Researcher: Which surface of the target does the binder cover? The target is the RNA-binding protein Hfq from Nitrospirota: MGNTEHKLQDMYLNYVRKEKIPVTVFLINGTRLKGVIKGFDKFVVLLKNDVQQLVYKHAISTISPEKDVHIKFEEPEG

The starting nanobody is: QVQLQESGGGLVQAGGSLRLSCAASGRTSSILMLGWFRQAPGKEREFVATILTSVDLTYYTDSVKGRFTISRDNAKNTVYLQMNSLKPDDTAVYYCAAARGFPTKLSIPGLWNYWGQGTQVTVSS

This is the structural model for those sequences.
Amino acid sequence: MGNTEHKLQDMYLNYVRKEKIPVTVFLINGTRLKGVIKGFDKFVVLLKNDVQQLVYKHAISTISPEKDVHIKFEEPEG
Amino acid sequence: QVQLQESGGGLVQAGGSLRLSCAASGRTSSILMLGWFRQAPGKEREFVATILTSVDLTYYTDSVKGRFTISRDNAKNTVYLQMNSLKPDDTAVYYCAAARGFPTKLSIPGLWNYWGQGTQVTVSS
């Protein structure tokens, strides 16, 4: 089944979109874009701050949450 | 600064099992993803498996799907790689890695921020 790297990426992107988690999008040229992900597809990410920007995934190196998403302390109940 | 320490490597016969551990210490709250790479002699370091710590989502390279399971112990900042049905082709140094952000291509080692020293896994036929 096409379980691929792309599926994990889609799950992460959907997580930060649904939770409205602010992200920094690092571009391969070193530019950093900040905002909330409003949508995405196979080729692009829609990033919103003061404006909406369509960012091509091939220009992105990393998409990082701006706050720690470490869940260590919240997991001990398990 | 994050430090990663692997353990659990060794010699095992084909068909056997081994469990690797990777303990993370330091500023671990900044880690989004933990994962495993491996490097066989004369080959490039290759991606094996990852876990997205915020939601415990996992992903595996095709050659290990169904045989390897990545998991973590939330209380101990430790990630595990349970390796079953081992084959001689699984022989490699296994490295634990951590990323602070989501790399758009998981297989690119340069996009991962922290690395362990490696633990040797040898699978004899």

Modeller: It covers Hfq's N-terminal helix, a strand near the C-terminus and the adjoining loops. Every structure and outcome here comes from computation, with nothing measured at the bench. Numbering runs sequentially along each chain, without an antibody scheme.

Researcher: The first trial pairs T53R with L106P. Binder Thr53 grazes target Ile71, while Leu106 rests against target Glu5 and hydrogen-bonds to it through its backbone. What happens?

Modeller: A far weaker binder than the start is expected, with no reliable placement on Hfq. Proline lacks a backbone NH, so it may break the bond to Glu5.

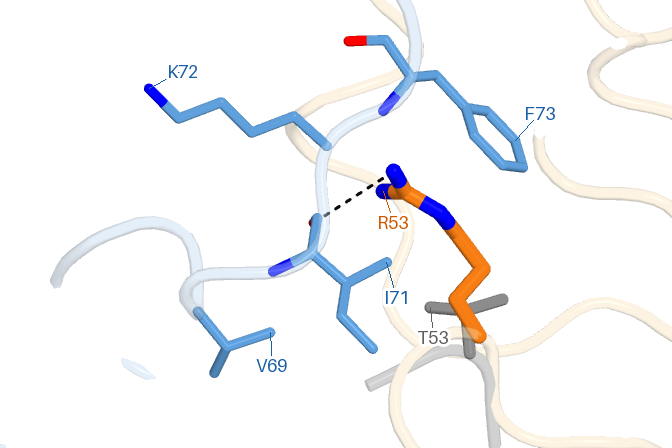
T53R near target Val69, Ile71 and Phe73, with the old side chain gray, the new one orange and target residues blue. The close-ups each come from a single predicted structure, whose polar contacts are dashed; the text counts only contacts that most of the models share.

Researcher: What about L32M with D56I? Leu32 in CDR1 lies against target Tyr12 and Pro65, and Asp56 in CDR2 has no lasting contact.

Modeller: This is expected to be a much weaker binder. Its position is uncertain, though flexible methionine may fit between those rings less well than branched leucine.

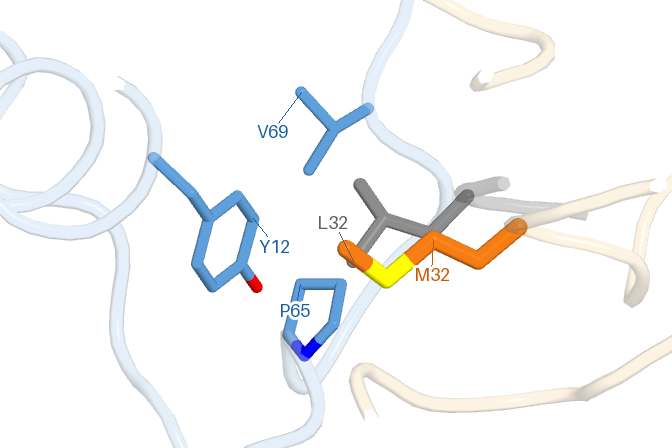
L32M beside target Tyr12, Pro65 and Val69.

Researcher: T104G and L106F both alter CDR3. Thr104 hydrogen-bonds to target Gln9, Ile60 and Ser61, and Leu106 meets target Glu5.

Modeller: Predicted binding falls steeply. The nanobody shifts, and Phe106 adds target Leu8, but Gly104 keeps only the backbone bond to Ser61. Losing threonine's anchoring probably outweighs the extra packing.

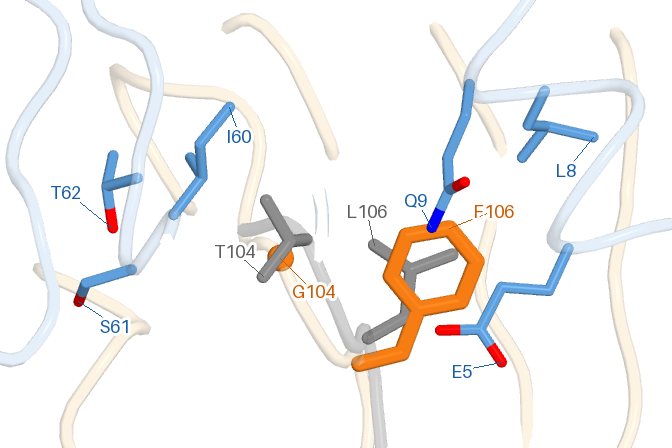
T104G and L106F among target Glu5, Leu8, Gln9 and Ser61.

Researcher: And T50V with R100N? Thr50 only brushes target Leu8, as Arg100 does target Ser64 and Pro65.

Modeller: The pair is expected to make a far weaker binder. Both new residues keep those light contacts, which leaves the loss unexplained.

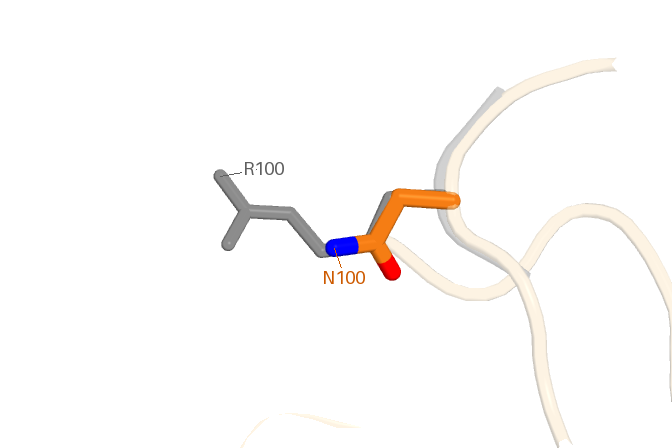
The binder's R100N swap.

Researcher: Next come Y59H and T104R. Tyr59 in CDR2 spans target Asn3, Thr4, Glu5 and Leu8, while Thr104 holds the target strand.

Modeller: A weaker binder is expected. His59 reaches only Thr4 and Glu5, and Arg104 loses one bond to target Ser61, although binder Leu111 gains target Thr62. The smaller ring and the missing threonine hydroxyl may both contribute.

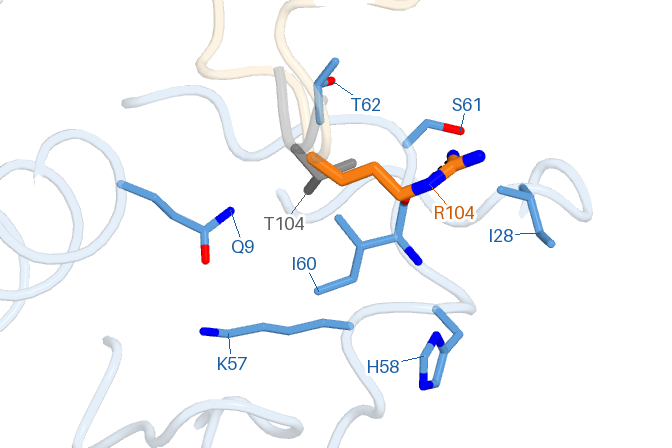
T104R near target Gln9, Ile60 and Ser61.

Researcher: How do T53W and K105S fare? The old residues just skim target Ile71 and Glu5, respectively.

Modeller: Binding is predicted to weaken. Trp53 finds no steady partner, and Ser105 still skims Glu5. Removing a positive charge near that glutamate could be a cost.

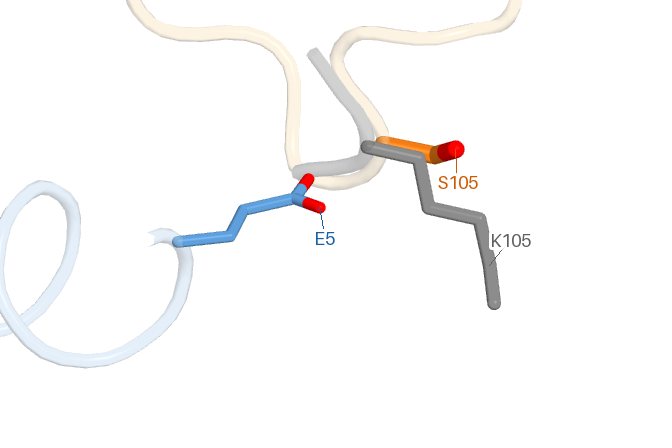
K105S beside target Glu5.

Researcher: What of P103L with L106P? Pro103 lightly touches target Ser61 and Thr62, and Leu106 bonds to target Glu5.

Modeller: The expectation is a much weaker binder, without a dependable pose. Both trials containing Pro106 go this way, which fits a need for that backbone NH, but neither isolates it.

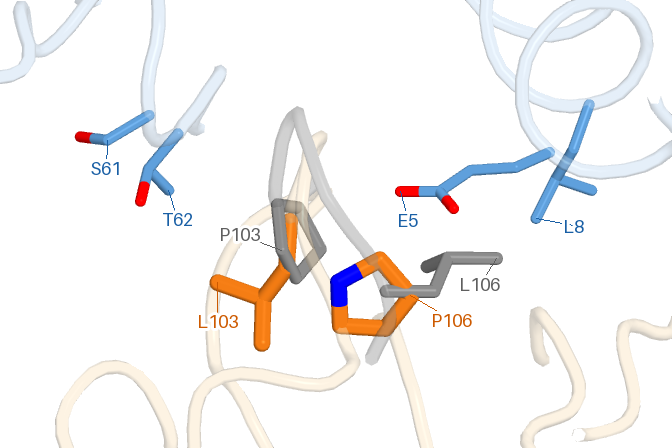
P103L and L106P with target Glu5, Leu8, Ser61 and Thr62.

Researcher: Then S54Y and T104K? Ser54 grazes target Tyr15, Val69 and Ile71, while Thr104's hydroxyl bonds to the target backbone at Ile60 and Ser61.

Modeller: Modelled binding is far weaker, so the start remains the running best. Tyr54 meets target His70 and binder Leu52 gains target Phe73, but Lys104 hydrogen-bonds only through its backbone. A short hydroxyl-bearing side chain seems better suited to this strand.

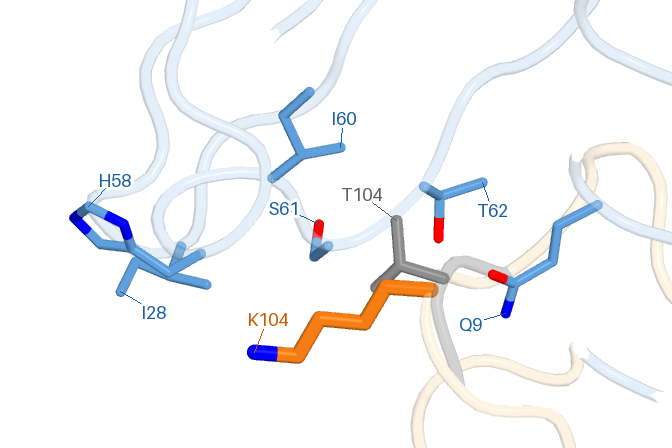
T104K near target Gln9, Ile60 and Ser61.

Researcher: Consider L57V with F102Y. Leu57 touches target Met11. Phe102 in CDR3 lies against target Leu8, Gln9 and Tyr12, and pairs backbones with target Ile63.

Modeller: This is expected to be a stronger binder, and both swaps enter the running best. The pose shifts, Val57 touches both Leu8 and Met11, and binder Asn77 gains target Phe73. Tyr102 keeps the old contacts and adds a hydrogen bond to Gln9's backbone. Its hydroxyl plausibly secures the ring against the helix, though valine may share the credit.

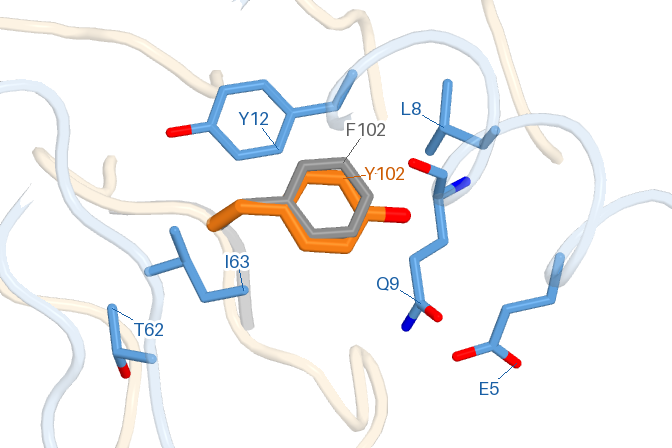
F102Y among target Leu8, Gln9, Tyr12 and Ile63.

Researcher: On that design, what do G101L and L111F do? Gly101 skirts target Thr62 through Pro65, and Leu111 rests on target Ser61.

Modeller: They are expected to give a far weaker binder, with no trustworthy pose. Added bulk may keep CDR3 from lying along the strand.

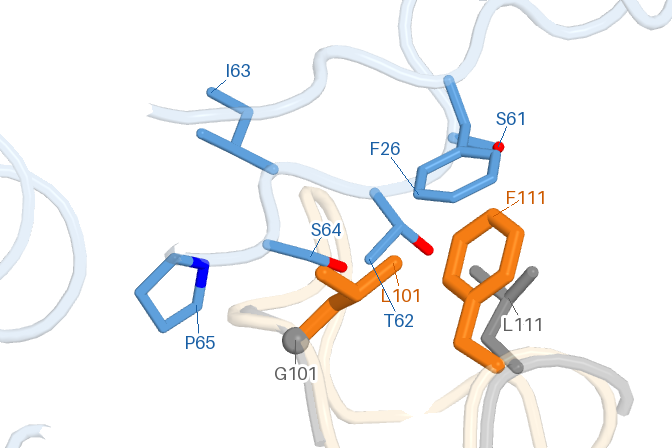
G101L and L111F laid onto the earlier design's pose, near target Ser61 through Pro65.

Researcher: G26S and I31N change two CDR1 residues that have no steady target contact. What follows?

Modeller: Predicted binding drops sharply. Asn31 touches target Pro65 and Val69 and bonds to the target backbone at Lys67 and Val69, while binder Arg100 bonds to target Ser64. But the nanobody moves, parting its Leu32 from target Tyr12 and its Asn77 from target Phe73. The new bonds apparently fail to repay the lost packing.

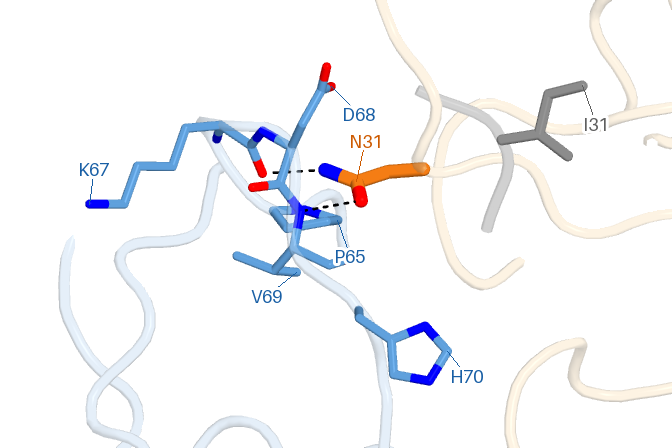
I31N beside target Pro65, Lys67 and Val69.

Researcher: And T28N with L52F? In the running best, Thr28 touches target Phe73, and Leu52 lies on target Leu8 and Tyr12.

Modeller: A stronger binder is expected, so both swaps carry forward. Phe52 keeps the same partners, while Asn28 has no stable contact. As the pose adjusts, binder Thr104 gains a backbone bond to target Gln9, and binder Ser54 leaves target Tyr15. The aromatic ring may cover the helix's hydrophobic face more fully, though its effect is not isolated.

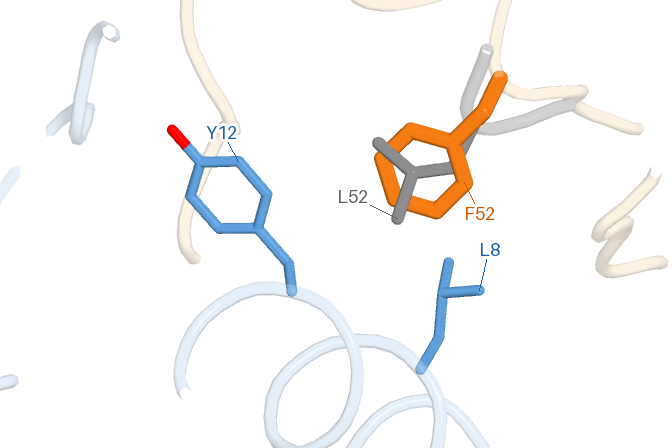
L52F beside target Leu8 and Tyr12.

Researcher: What about Y102F with K105D? Tyr102's hydroxyl bonds to target Gln9, and Lys105 brushes target Glu5.

Modeller: Against the new running best, this is expected to be a much weaker binder. The hydroxyl bond disappears, as does binder Thr104's bond to Gln9, and Asp105 puts a negative charge near Glu5. Lost bonds and repulsion probably combine.

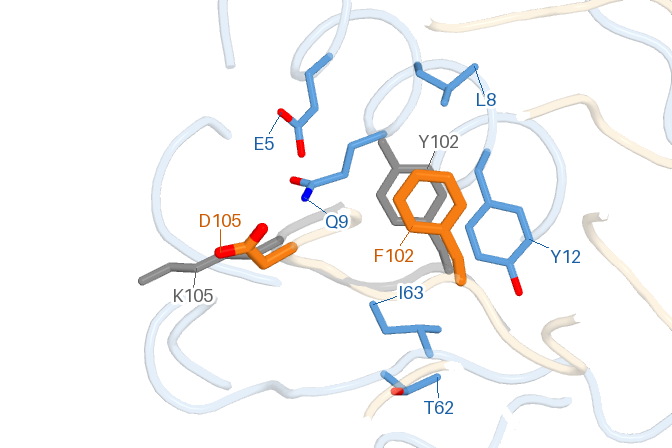
Y102F and K105D with target Glu5, Gln9 and Tyr12.

Researcher: Take T53V and P103Y. Thr53 now has no regular partner, and Pro103 skims target Ser61 and Thr62.

Modeller: Far weaker binding is predicted, and the arrangement is unresolved. As with leucine earlier, replacing this proline may disturb CDR3's shape.

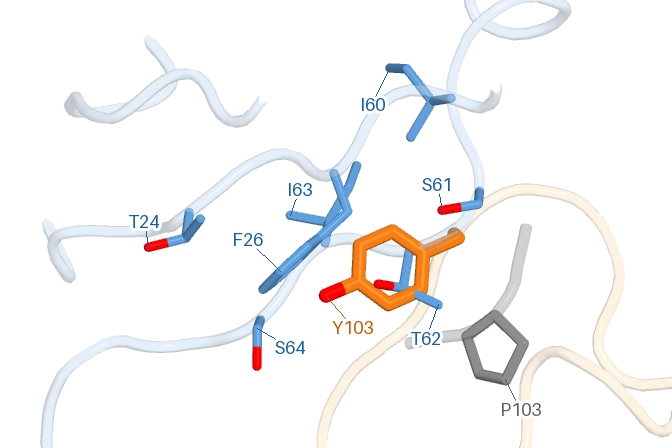
P103Y laid onto the earlier design's pose, near target Phe26, Ser61 and Thr62.

Researcher: How about L34I with Y59R? Leu34 makes no lasting contact, while Tyr59 covers target Asn3, Thr4, Glu5 and Leu8.

Modeller: That variant is expected to be a far weaker binder and cannot be placed confidently. Arginine, like histidine, may be a poor substitute for tyrosine's broad ring.

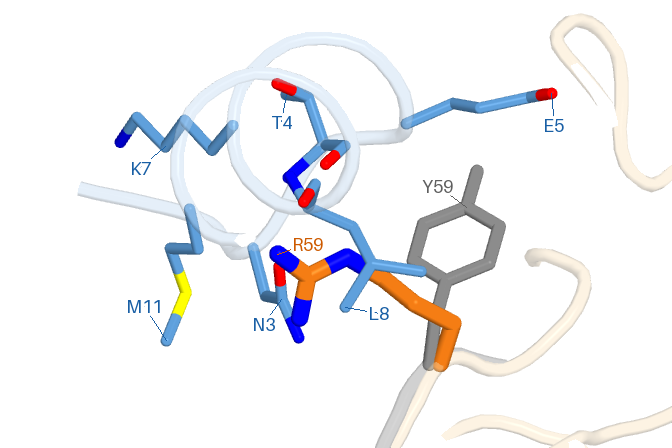
Y59R laid onto the earlier design's pose, near target Asn3, Thr4, Glu5 and Leu8.

Researcher: And G26H with L32M? Gly26 has no steady partner, and Leu32 sits against target Tyr12 and Pro65.

Modeller: Computed binding is much weaker, with no settled pose. Met32 has now fared this way alongside two different swaps, suggesting a preference for leucine without proving it.

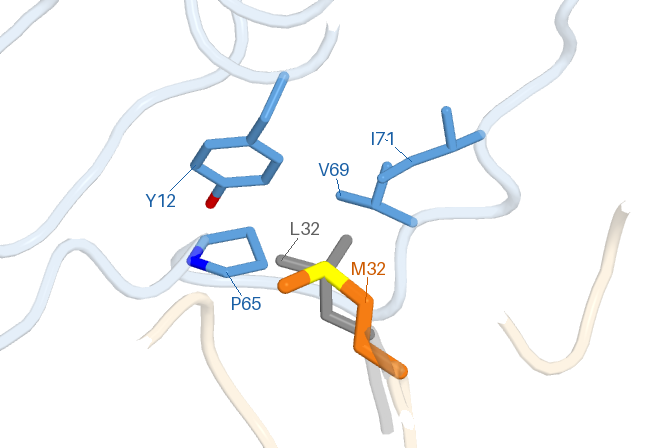
L32M near target Tyr12, Pro65 and Ile71.

Researcher: What do V57S and L106G give? Val57 touches target Met11, and Leu106 lies against target Glu5.

Modeller: A much weaker binder is expected, and its placement is unclear. Both swaps remove hydrophobic surface, and glycine may also loosen CDR3.

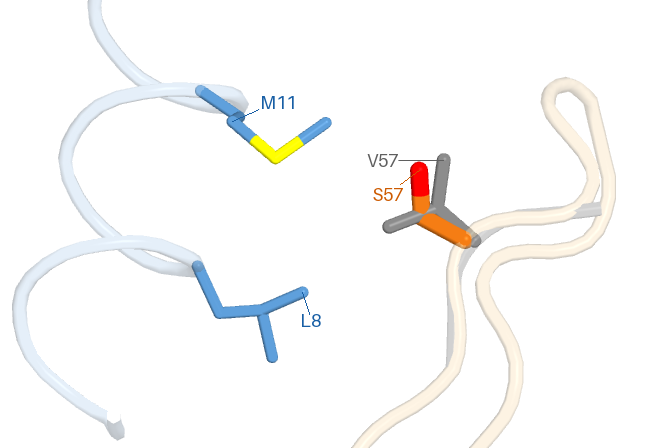
V57S laid onto the earlier design's pose, beside target Leu8 and Met11.

Researcher: Which design is best overall?

Modeller: The one carrying T28N, L52F, L57V and F102Y. It has a confidently predicted interface and is expected to be a far stronger binder than the start: QVQLQESGGGLVQAGGSLRLSCAASGRNSSILMLGWFRQAPGKEREFVATIFTSVDVTYYTDSVKGRFTISRDNAKNTVYLQMNSLKPDDTAVYYCAAARGYPTKLSIPGLWNYWGQGTQVTVSS

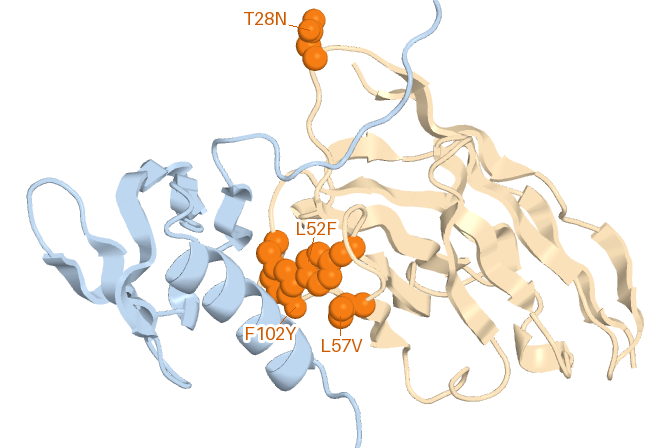
The final complex, with Hfq pale blue, the nanobody pale orange and the T28N, L52F, L57V and F102Y side chains as orange spheres.

Researcher: So what does this target want from a binder?

Modeller: Swaps came in pairs, so individual preferences are inferences. The predictions favor aromatic and hydrophobic cover for the helix: binder Phe52 and Tyr102 on target Leu8 and Tyr12, binder Tyr59 over the helix's start, binder Val57 on target Met11, and binder Leu32 between target Tyr12 and Pro65.

They also favor a CDR3 that hydrogen-bonds to both helix and strand. Its Tyr102 links target Gln9 and Ile63, its Thr104 offers a short hydroxyl-bearing side chain to target Ile60 and Ser61, and its Leu106 holds target Glu5, while its Leu111 rests against the strand.

They disfavor added bulk at binder positions 101, 103 and 111, glycine or long basic residues at 104, an acid at 105, and proline or glycine at 106. Extra polar contacts at the rim look unpromising when they cost packing on the helix.